# A nanobody against a lipoate--protein ligase, one side chain at a time

The starting design is a 120-residue nanobody, modelled with all three CDR loops and part of its framework against a lipoate--protein ligase from the TACK group, possibly just one domain of that enzyme.

Target: MRRTSMGKTLKVEMTMNVSEGRIVNVTISGDFFAYPSETLEELELEIRGKTVEEALKIIDDYEGRVKLVGASLQDVKQLIQQAGREKPDRKSPA

Starting nanobody: QVQLQESGGGLVQAGGSLRLSCAASGSISSINGMGWYRQAPGKEREFVAGIASRGDSIYADSVKGRFTISRDNDTVYLQMNSLKPEDTAVYYCAAQEFRPNGPNKLKEYWGQGTQVTVSS

A model of the two together, with the target as the first chain:
């Protein structure tokens, strides 16, 4: 199921296998400069197949390996957490 | 397609200053950030400075306090002060765009480079 989380300068689009609680795909985009640019793609690929909790640890490993200007990897973590919490919400009376 | 054109390189004595310019043209509305890299002979290309579309900037530690990145419309500048012989390199401008319909990659555009030579 596809999820989108947005901040001021950052967008995360995430597809999840809800029954397994695992990330199928993630795209990180926004108004930022990334250095090195290929390392951001590597991060996106490494997150595939992981739970949200595992993805957050992977992003921590990328601190110091990729720098974002205008955004941060902490912002990415927050948006991924938000996207994970946006499972179909069982609102009270339907 | 984005095209980048650099200018302002040259020979300068240690302690001197240079200002590099990089003009972007073409389909520039999708560019999210721009930056400067450099490559000295026998070394890997290294990051120098970057600037996001909103003006936030970052510098490599080796140039903090001496170099300033700035942006004026479609042109990015690198003001280089207190130049040292170890700043001698080819300086490259780069621009980044998120592709609307492709693999999950930044598209990165590069200038041809401009030589900066700092003599002692």
């Amino acid at each position: 199921m596809r999820r989108t989380s947005m901040g001021k300068t950052l967008k995360v689009e995430m597809t999840m296998n809800v029954s397994e609680g695992r990330i199928v795909n993630v795209t990180i985009s926004g108004d930022f400069f990334a250095y090195p640019s290929e390392t951001l793609e590597e991060l996106e690929l490494e997150i595939r197949g992981k739970t949200v909790e595992e993805a957050l640890k992977i992003i921590d490993d990328y601190e110091g390996r990729v720098k974002l200007v205008g955004a941060s990897l902490q912002d990415v973590k927050q948006l991924i957490q938000q996207a994970g919490r946006e499972k179909p919400d069982r609102k009270s009376p339907a | 397609q984005v095209q980048l054109q650099e200018s302002g390189g040259g020979l300068v004595q240690a302690g001197g200053s240079l200002r590099l310019s990089c003009a972007a043209s073409g389909s520039i509305s999708s560019i999210n950030g721009m930056g400067w890299y450099r490559q000295a002979p026998g070394k890997e290309r290294e990051f120098v400075a970057g600037i996001a579309s909103r003006g936030d900037s970052i510098y490599a530690d080796s140039v903090k306090g001496r170099f300033t990145i700035s942006r004026d419309n479609d042109t990015v500048y690198l003001q280089m002060n207190s130049l040292k012989p170890e700043d001698t390199a080819v300086y490259y401008c780069a621009a980044q765009e998120f592709r609307p319909n492709g693999p999950n990659k930044l598209k990165e555009y590069w200038g041809q480079g401009t030589q900066v030579t700092v003599s002692s």

Numbering runs sequentially along each chain, without an antibody scheme. The structures are computed, and every verdict on binding reflects how a structure predictor rates the interface, with nothing measured.

The nanobody's framework residues Y37 and F47 rest on target F33 and Y35. CDR1 meets target G30 and D31, while CDR2 covers T9, K67, V69 and G70. CDR3 stretches from the target strand around T27 to the helix bearing S37 and E41. Each round mutates the reference, meaning the best design so far, and is compared with it.

## CDR3 and the surface around target F33

Round 1 makes Q96V in CDR3, which scores far below the reference. Q96 lies against target F33 and A34 and hydrogen-bonds to the A34 backbone. Valine is shorter and cannot offer that bond, a plausible cause, though the variant has no reliable pose to inspect.

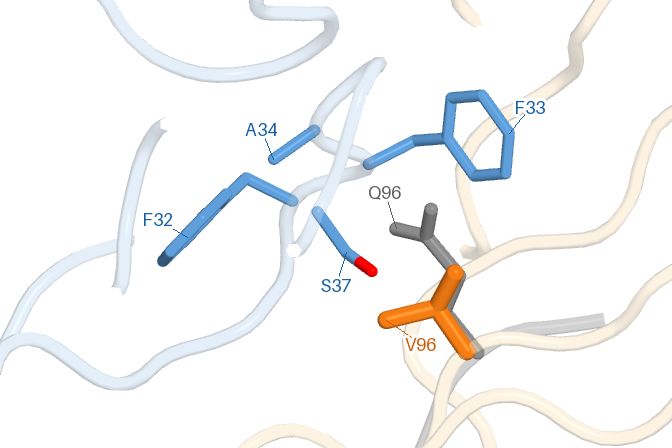
Q96V near target F33 and A34, with the old side chain gray, the new one orange and target residues blue. Each close-up shows one of several predicted models, with close polar atoms joined by dashes; the text follows the consensus of the predictions, so the two can differ.

In round 2, K105R is predicted to be harmless, without being helpful. The CDR3 lysine leans on target E41, whereas arginine contacts T27, hydrogen-bonds to the I28 backbone and forms a salt bridge with E44. Binder F98 meanwhile loses touch with target G30. The exchange appears even, and lysine stays.

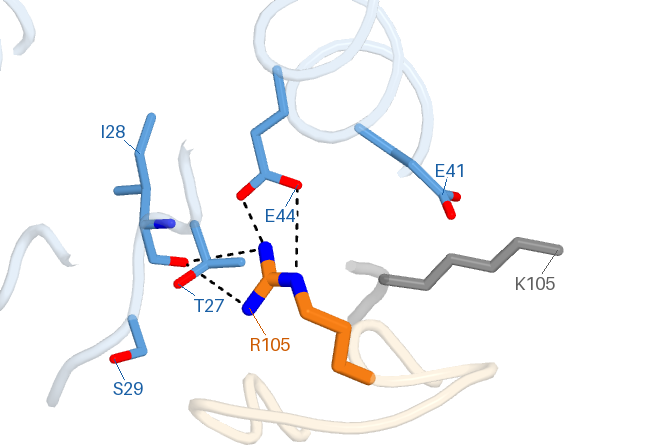
K105R with target T27, I28, E41 and E44.

Round 3 tries A52H in CDR2, and it is inferior by the score. The alanine sits against target V69. An imidazole ring may be too bulky or polar for that spot, but no dependable pose emerges to show it.

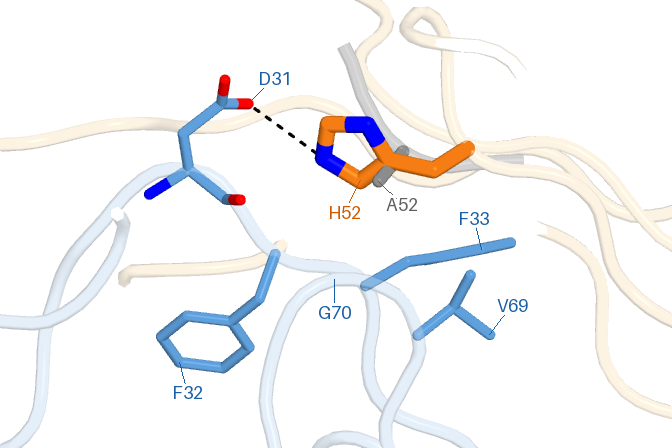
A52H beside target F32, F33 and V69.

Round 4 combines D56E, N104S and E108G, which together score below the reference. Beforehand, binder D56 touches target G70, N104 hydrogen-bonds to N25, T27 and the V26 backbone, and E108 bonds to S37. Shortening the latter two could sacrifice those bonds, but the pose is uncertain and no single mutation can be blamed.

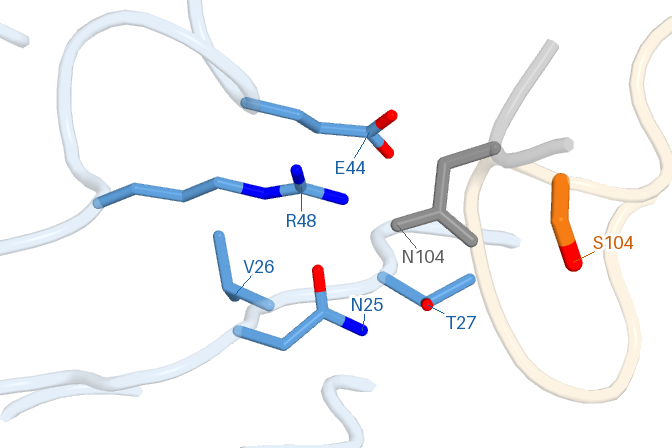
N104S, with the variant laid onto the earlier pose, near target N25, V26 and T27.

G33S, the CDR1 mutation of round 5, is predicted to be harmful. The glycine only grazes target F32 and F33, and the serine variant cannot be placed with confidence. Glycine may matter for the room it leaves or the backbone shapes it allows.

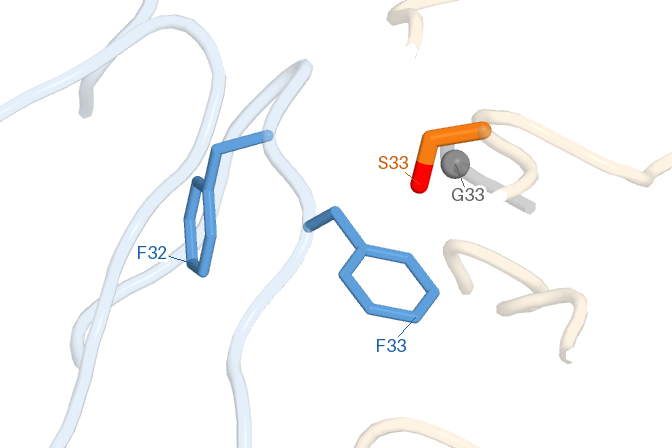
G33S next to target F32 and F33.

Round 6 brings G50E, R54Y and L106N, a set that is far inferior by the score. In the reference, binder G50 skims target F33 and V69, R54 rests on T9, and L106 on S37. Putting a charge beside two hydrophobic residues could be costly, although three mutations and no trustworthy pose leave the cause open.

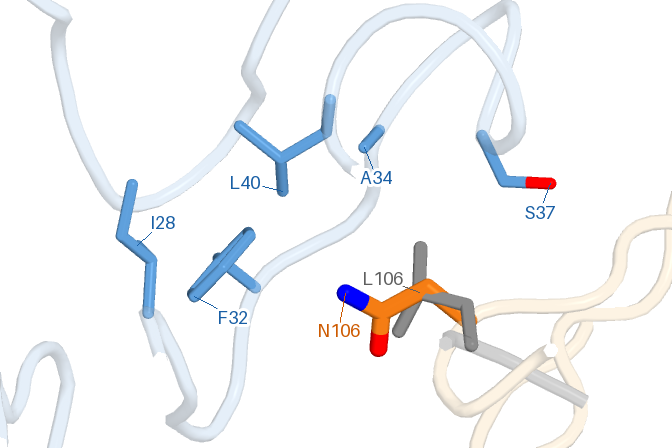
L106N near target A34, S37 and L40.

Round 7 tests G33L, which scores below the reference. A hydrophobic side chain might seem a match for target F32 and F33, yet the model finds no convincing pose. Since polar serine also loses ground, space or backbone geometry looks more important than polarity.

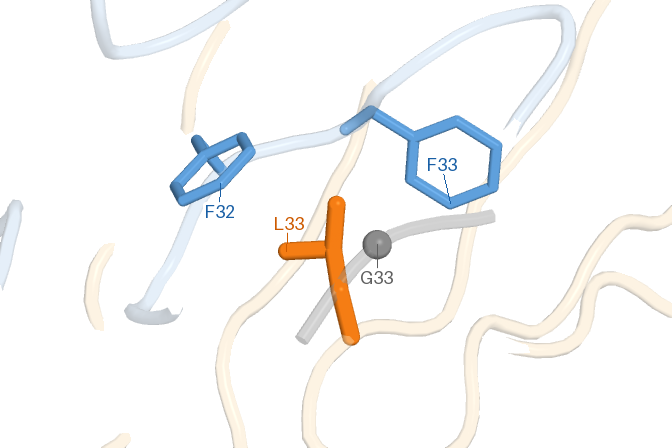
G33L beside target F32 and F33.

In round 8, G33V, G50W and Q96W are together predicted to be very harmful. All three add bulk around target F33, and the tryptophan at 96 replaces the amide that bonds to the A34 backbone. Crowding is a reasonable guess, with no settled pose to confirm it.

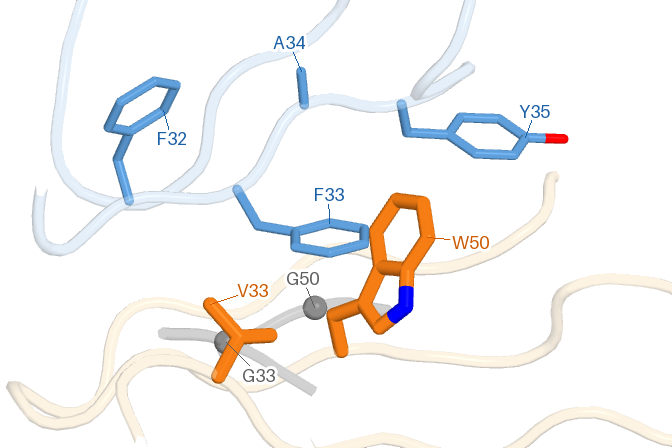
G50W and G33V against target F32, F33, A34 and Y35.

## Target G30 to F32 and the CDR2 flank

Round 9 makes F98N in CDR3 and scores level with the reference. The phenylalanine lies across target S29, G30 and F32. Asparagine keeps contact with S29 and F32 and hydrogen-bonds to the G30 backbone, perhaps making up for the lost ring. F98 is retained.

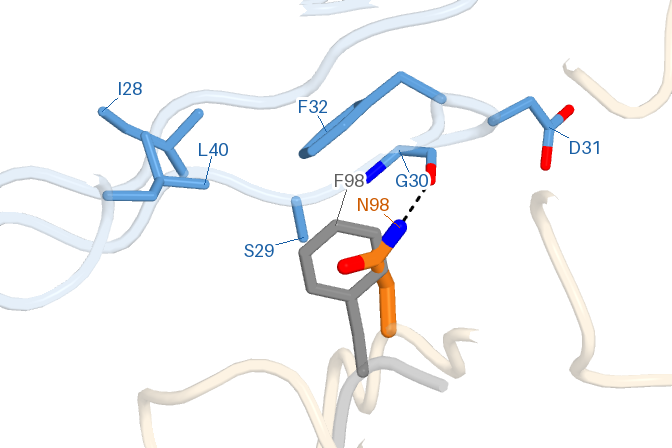
F98N with target S29, G30 and F32.

With I58L in round 10, the design is superior by the score and becomes the reference. Both CDR2 side chains lie against target K67 and V69, so the contacts do not explain the gain. Leucine branches farther from the backbone and may fit better against the valine and the lysine's hydrocarbon stem.

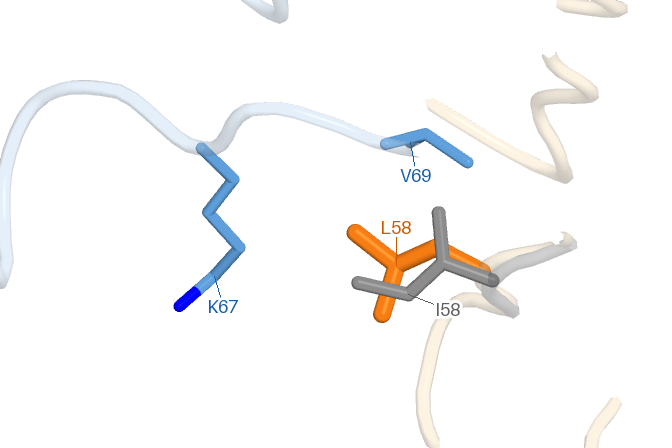
I58L against target K67 and V69.

Round 11 introduces N32S, F98W and G102Y, which jointly score above the reference and are all carried forward. Binder N32 hydrogen-bonds to target D31 and the G30 backbone. Serine instead nestles against D31 and bonds to the F32 backbone, including a link between the two main chains.

Binder F98 touches target S29, G30, F32 and L40 in the outgoing reference. The larger tryptophan spans F32, A34, S37, L40 and E41, and its backbone bonds to that of G30. Position 102 has no lasting target contact before or after. Binder R54 also gains contact with target D31, while Q96 stops resting against A34. Backbone pairing and broader aromatic coverage could both contribute, but the credit belongs to the set.

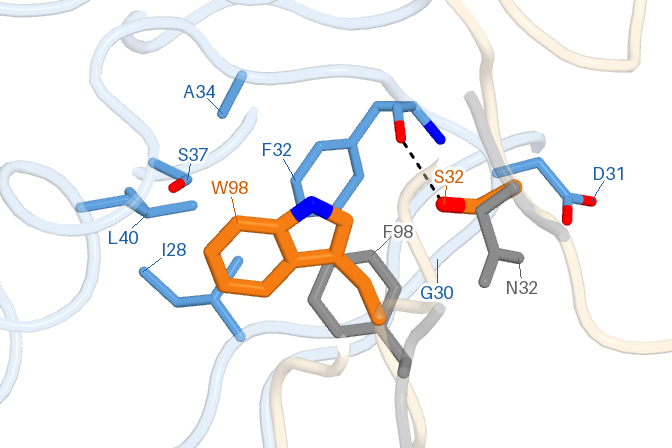
F98W and N32S among target G30, D31, F32, A34, S37 and L40.

Round 12 tries D56L in CDR2, which is predicted to be harmful. Leucine touches target G70 just as aspartate does. Elsewhere, binder R54 loses target D31, while W98 gains S29 and N104 bonds to T27. This loop edge may prefer a polar neighbor, though the contacts give no clear answer.

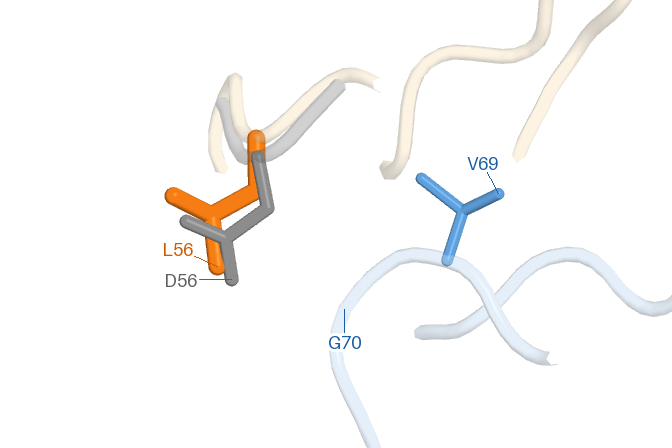
D56L near target V69 and G70.

## The helix edge and target D31

Round 13 makes L106N alone, and it scores above the reference, taking its place. The CDR3 leucine rests on target S37 and E41, whereas asparagine has no persistent target contact. The gains appear elsewhere: binder A52 meets target F32, S53 hydrogen-bonds to D31, and Q96 regains A34.

Removing a greasy side chain from polar helix residues may let the nanobody seat better. The same mutation was part of round 6's losing set, on an earlier reference, so a poor combination need not condemn each member.

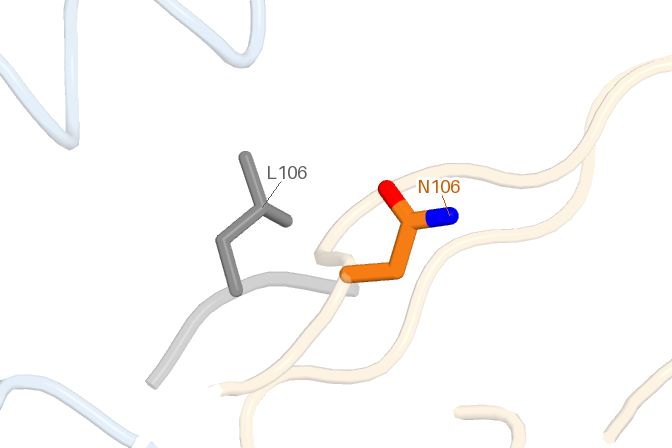
L106N, with the old binder laid onto the new pose and no target residue close enough to be drawn.

R99S in round 14 is far inferior by the score. In the current reference, this CDR3 arginine forms a salt bridge with target D31 and hydrogen-bonds to the G30 backbone. Short, neutral serine holds neither, and binder A52 loses target F32 as well. Arginine's reach and charge appear to anchor this region.

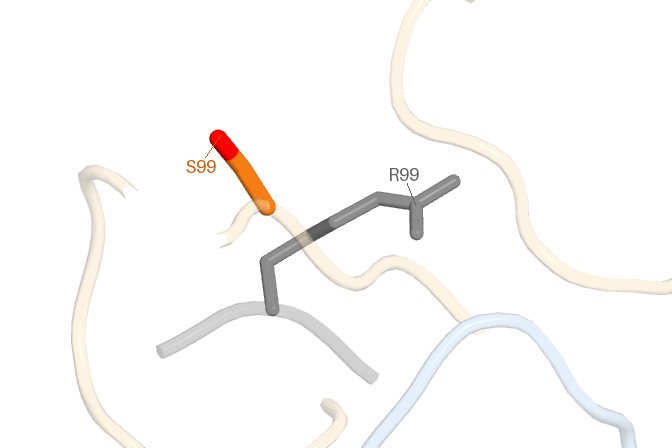
R99S, with the old binder laid onto the new pose and no target residue near enough to show.

Round 15 tests S32L in CDR1, which scores below the reference. The serine's contact with target D31 and its bonds to the F32 backbone vanish, and leucine finds no stable partner. Binder S53 adds a backbone hydrogen bond to D31, but R99 loses its salt bridge and A52 leaves target F32. A bulky nonpolar group probably disturbs this close polar network.

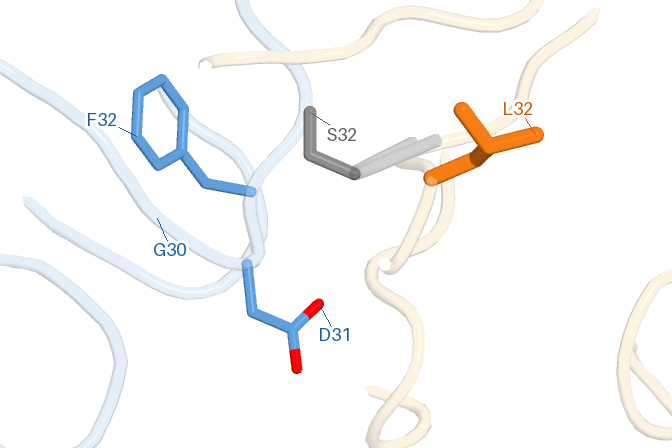
S32L beside target G30, D31 and F32.

## The loop rims and central contact patch

In round 16, D56E leaves the score essentially unchanged, and aspartate stays. The longer glutamate keeps contact with target G70, reaches V69 and hydrogen-bonds to the G70 backbone, with no net benefit. Read alongside D56L, this suggests that polarity or charge matters more here than length.

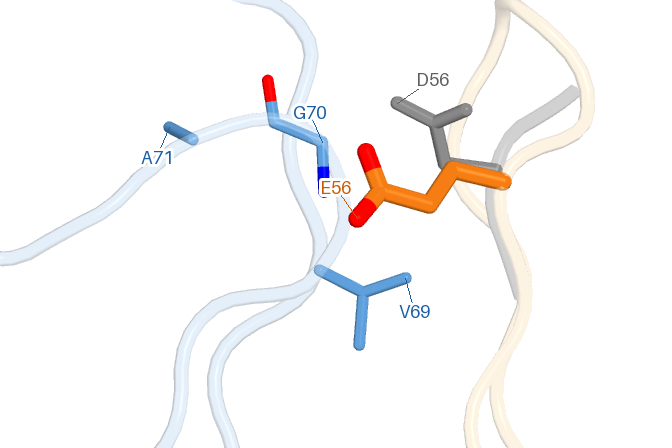
D56E with target V69, G70 and A71.

Round 17 makes P100F in CDR3, predicted to be neither helpful nor harmful, and it is not kept. Proline brushes target K11, E13, T27 and S29, while phenylalanine brushes only S29. Binder R99 gains a main-chain bond with target G30, and N101 contacts S29 and bonds to the I28 backbone. The loop seems able to adjust without the ring finding much use.

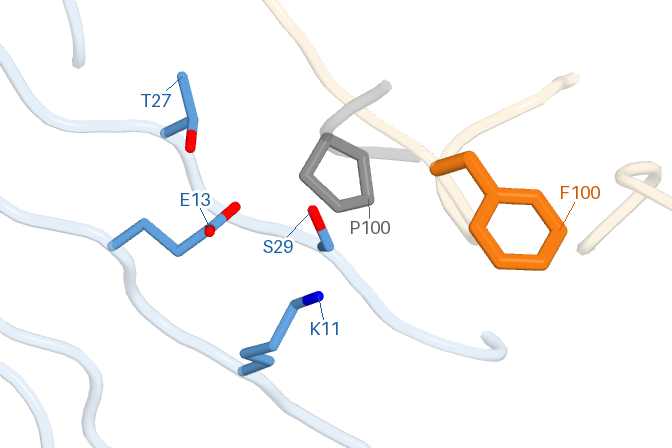
P100F near target K11, E13, T27 and S29.

Round 18 combines R54N, D56E and R99S, and the result scores far below the reference. Binder R54 gives up target T9 and a salt bridge with D31 for a glancing contact with G70. E56 bonds to the G70 backbone, and S99 loses the arginine's hold on G30 and D31.

The pose shifts, breaking the main-chain bonds from binder S32 to target F32 and from W98 to G30, although W98 picks up K11 and S29. Both salt bridges to D31 are gone, but R99S is very harmful alone, so the cost of R54N remains unknown.

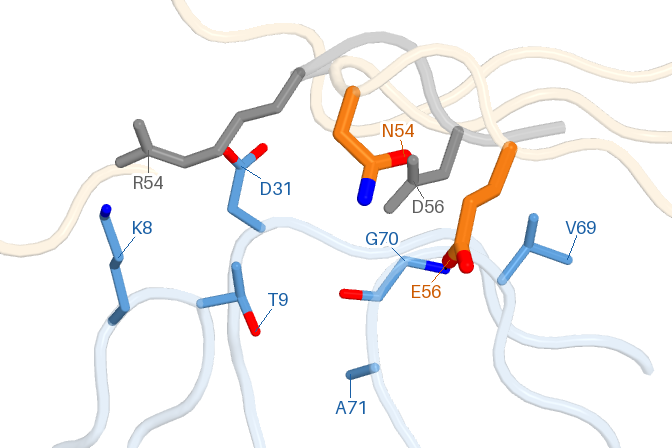
D56E and R54N near target T9, D31, V69 and G70.

Round 19 brings M34V, G35Y and Q96Y, together predicted to be strongly harmful. Binder M34 and G35 lightly touch target F33, while Q96 lies against it and bonds to the A34 backbone. Two tyrosines may overfill the space, but the model offers no credible pose and the effects cannot be separated.

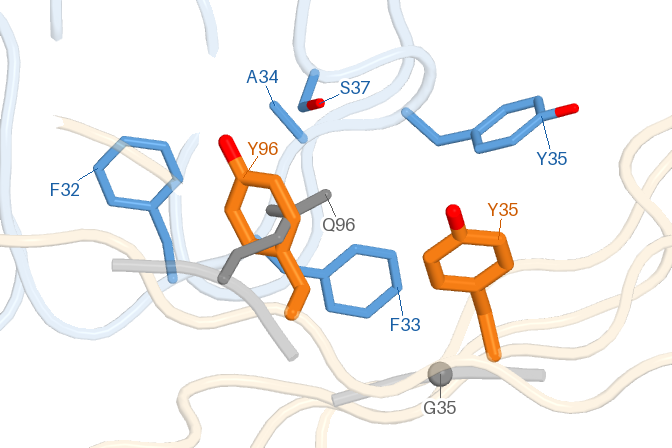
Q96Y and G35Y around target F33, A34 and Y35.

## What this target wants

The best design is the one from round 13, carrying N32S, I58L, F98W, G102Y and L106N. It scores far above the start, with moderate confidence in its predicted interface.

Final nanobody: QVQLQESGGGLVQAGGSLRLSCAASGSISSISGMGWYRQAPGKEREFVAGIASRGDSLYADSVKGRFTISRDNDTVYLQMNSLKPEDTAVYYCAAQEWRPNYPNKNKEYWGQGTQVTVSS

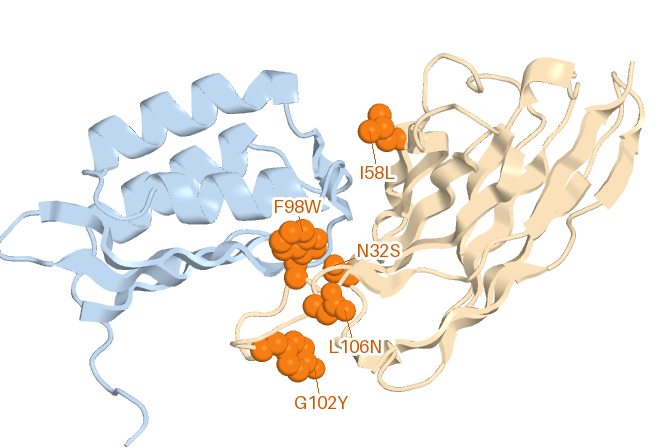
The final complex, with the target pale blue, the binder pale orange and side chains that differ from the start as orange spheres.

The predictions favor a close fit along target G30 to Y35. Binder R99 supplies a long, positive side chain for target D31, joined by R54, and a small polar serine at 32 bonds to the target's F32 backbone. Q96 provides an amide for the A34 backbone, while the unmutated aromatics Y37 and F47 cover target F33 and Y35.

Toward the helix, the favored design has a broad tryptophan at binder position 98, though it arrives in a group and asparagine matches the original phenylalanine. Asparagine is preferred to leucine at 106. On the CDR2 side, the model favors leucine at 58 against target K67 and V69, a small alanine at 52 and an acidic residue at 56.

The predictions argue against losing R99 or Q96, placing leucine at binder positions 32 or 56, and enlarging G33 or A52. Filling the glycines at 35 and 50 also looks risky, though that evidence comes only from combinations.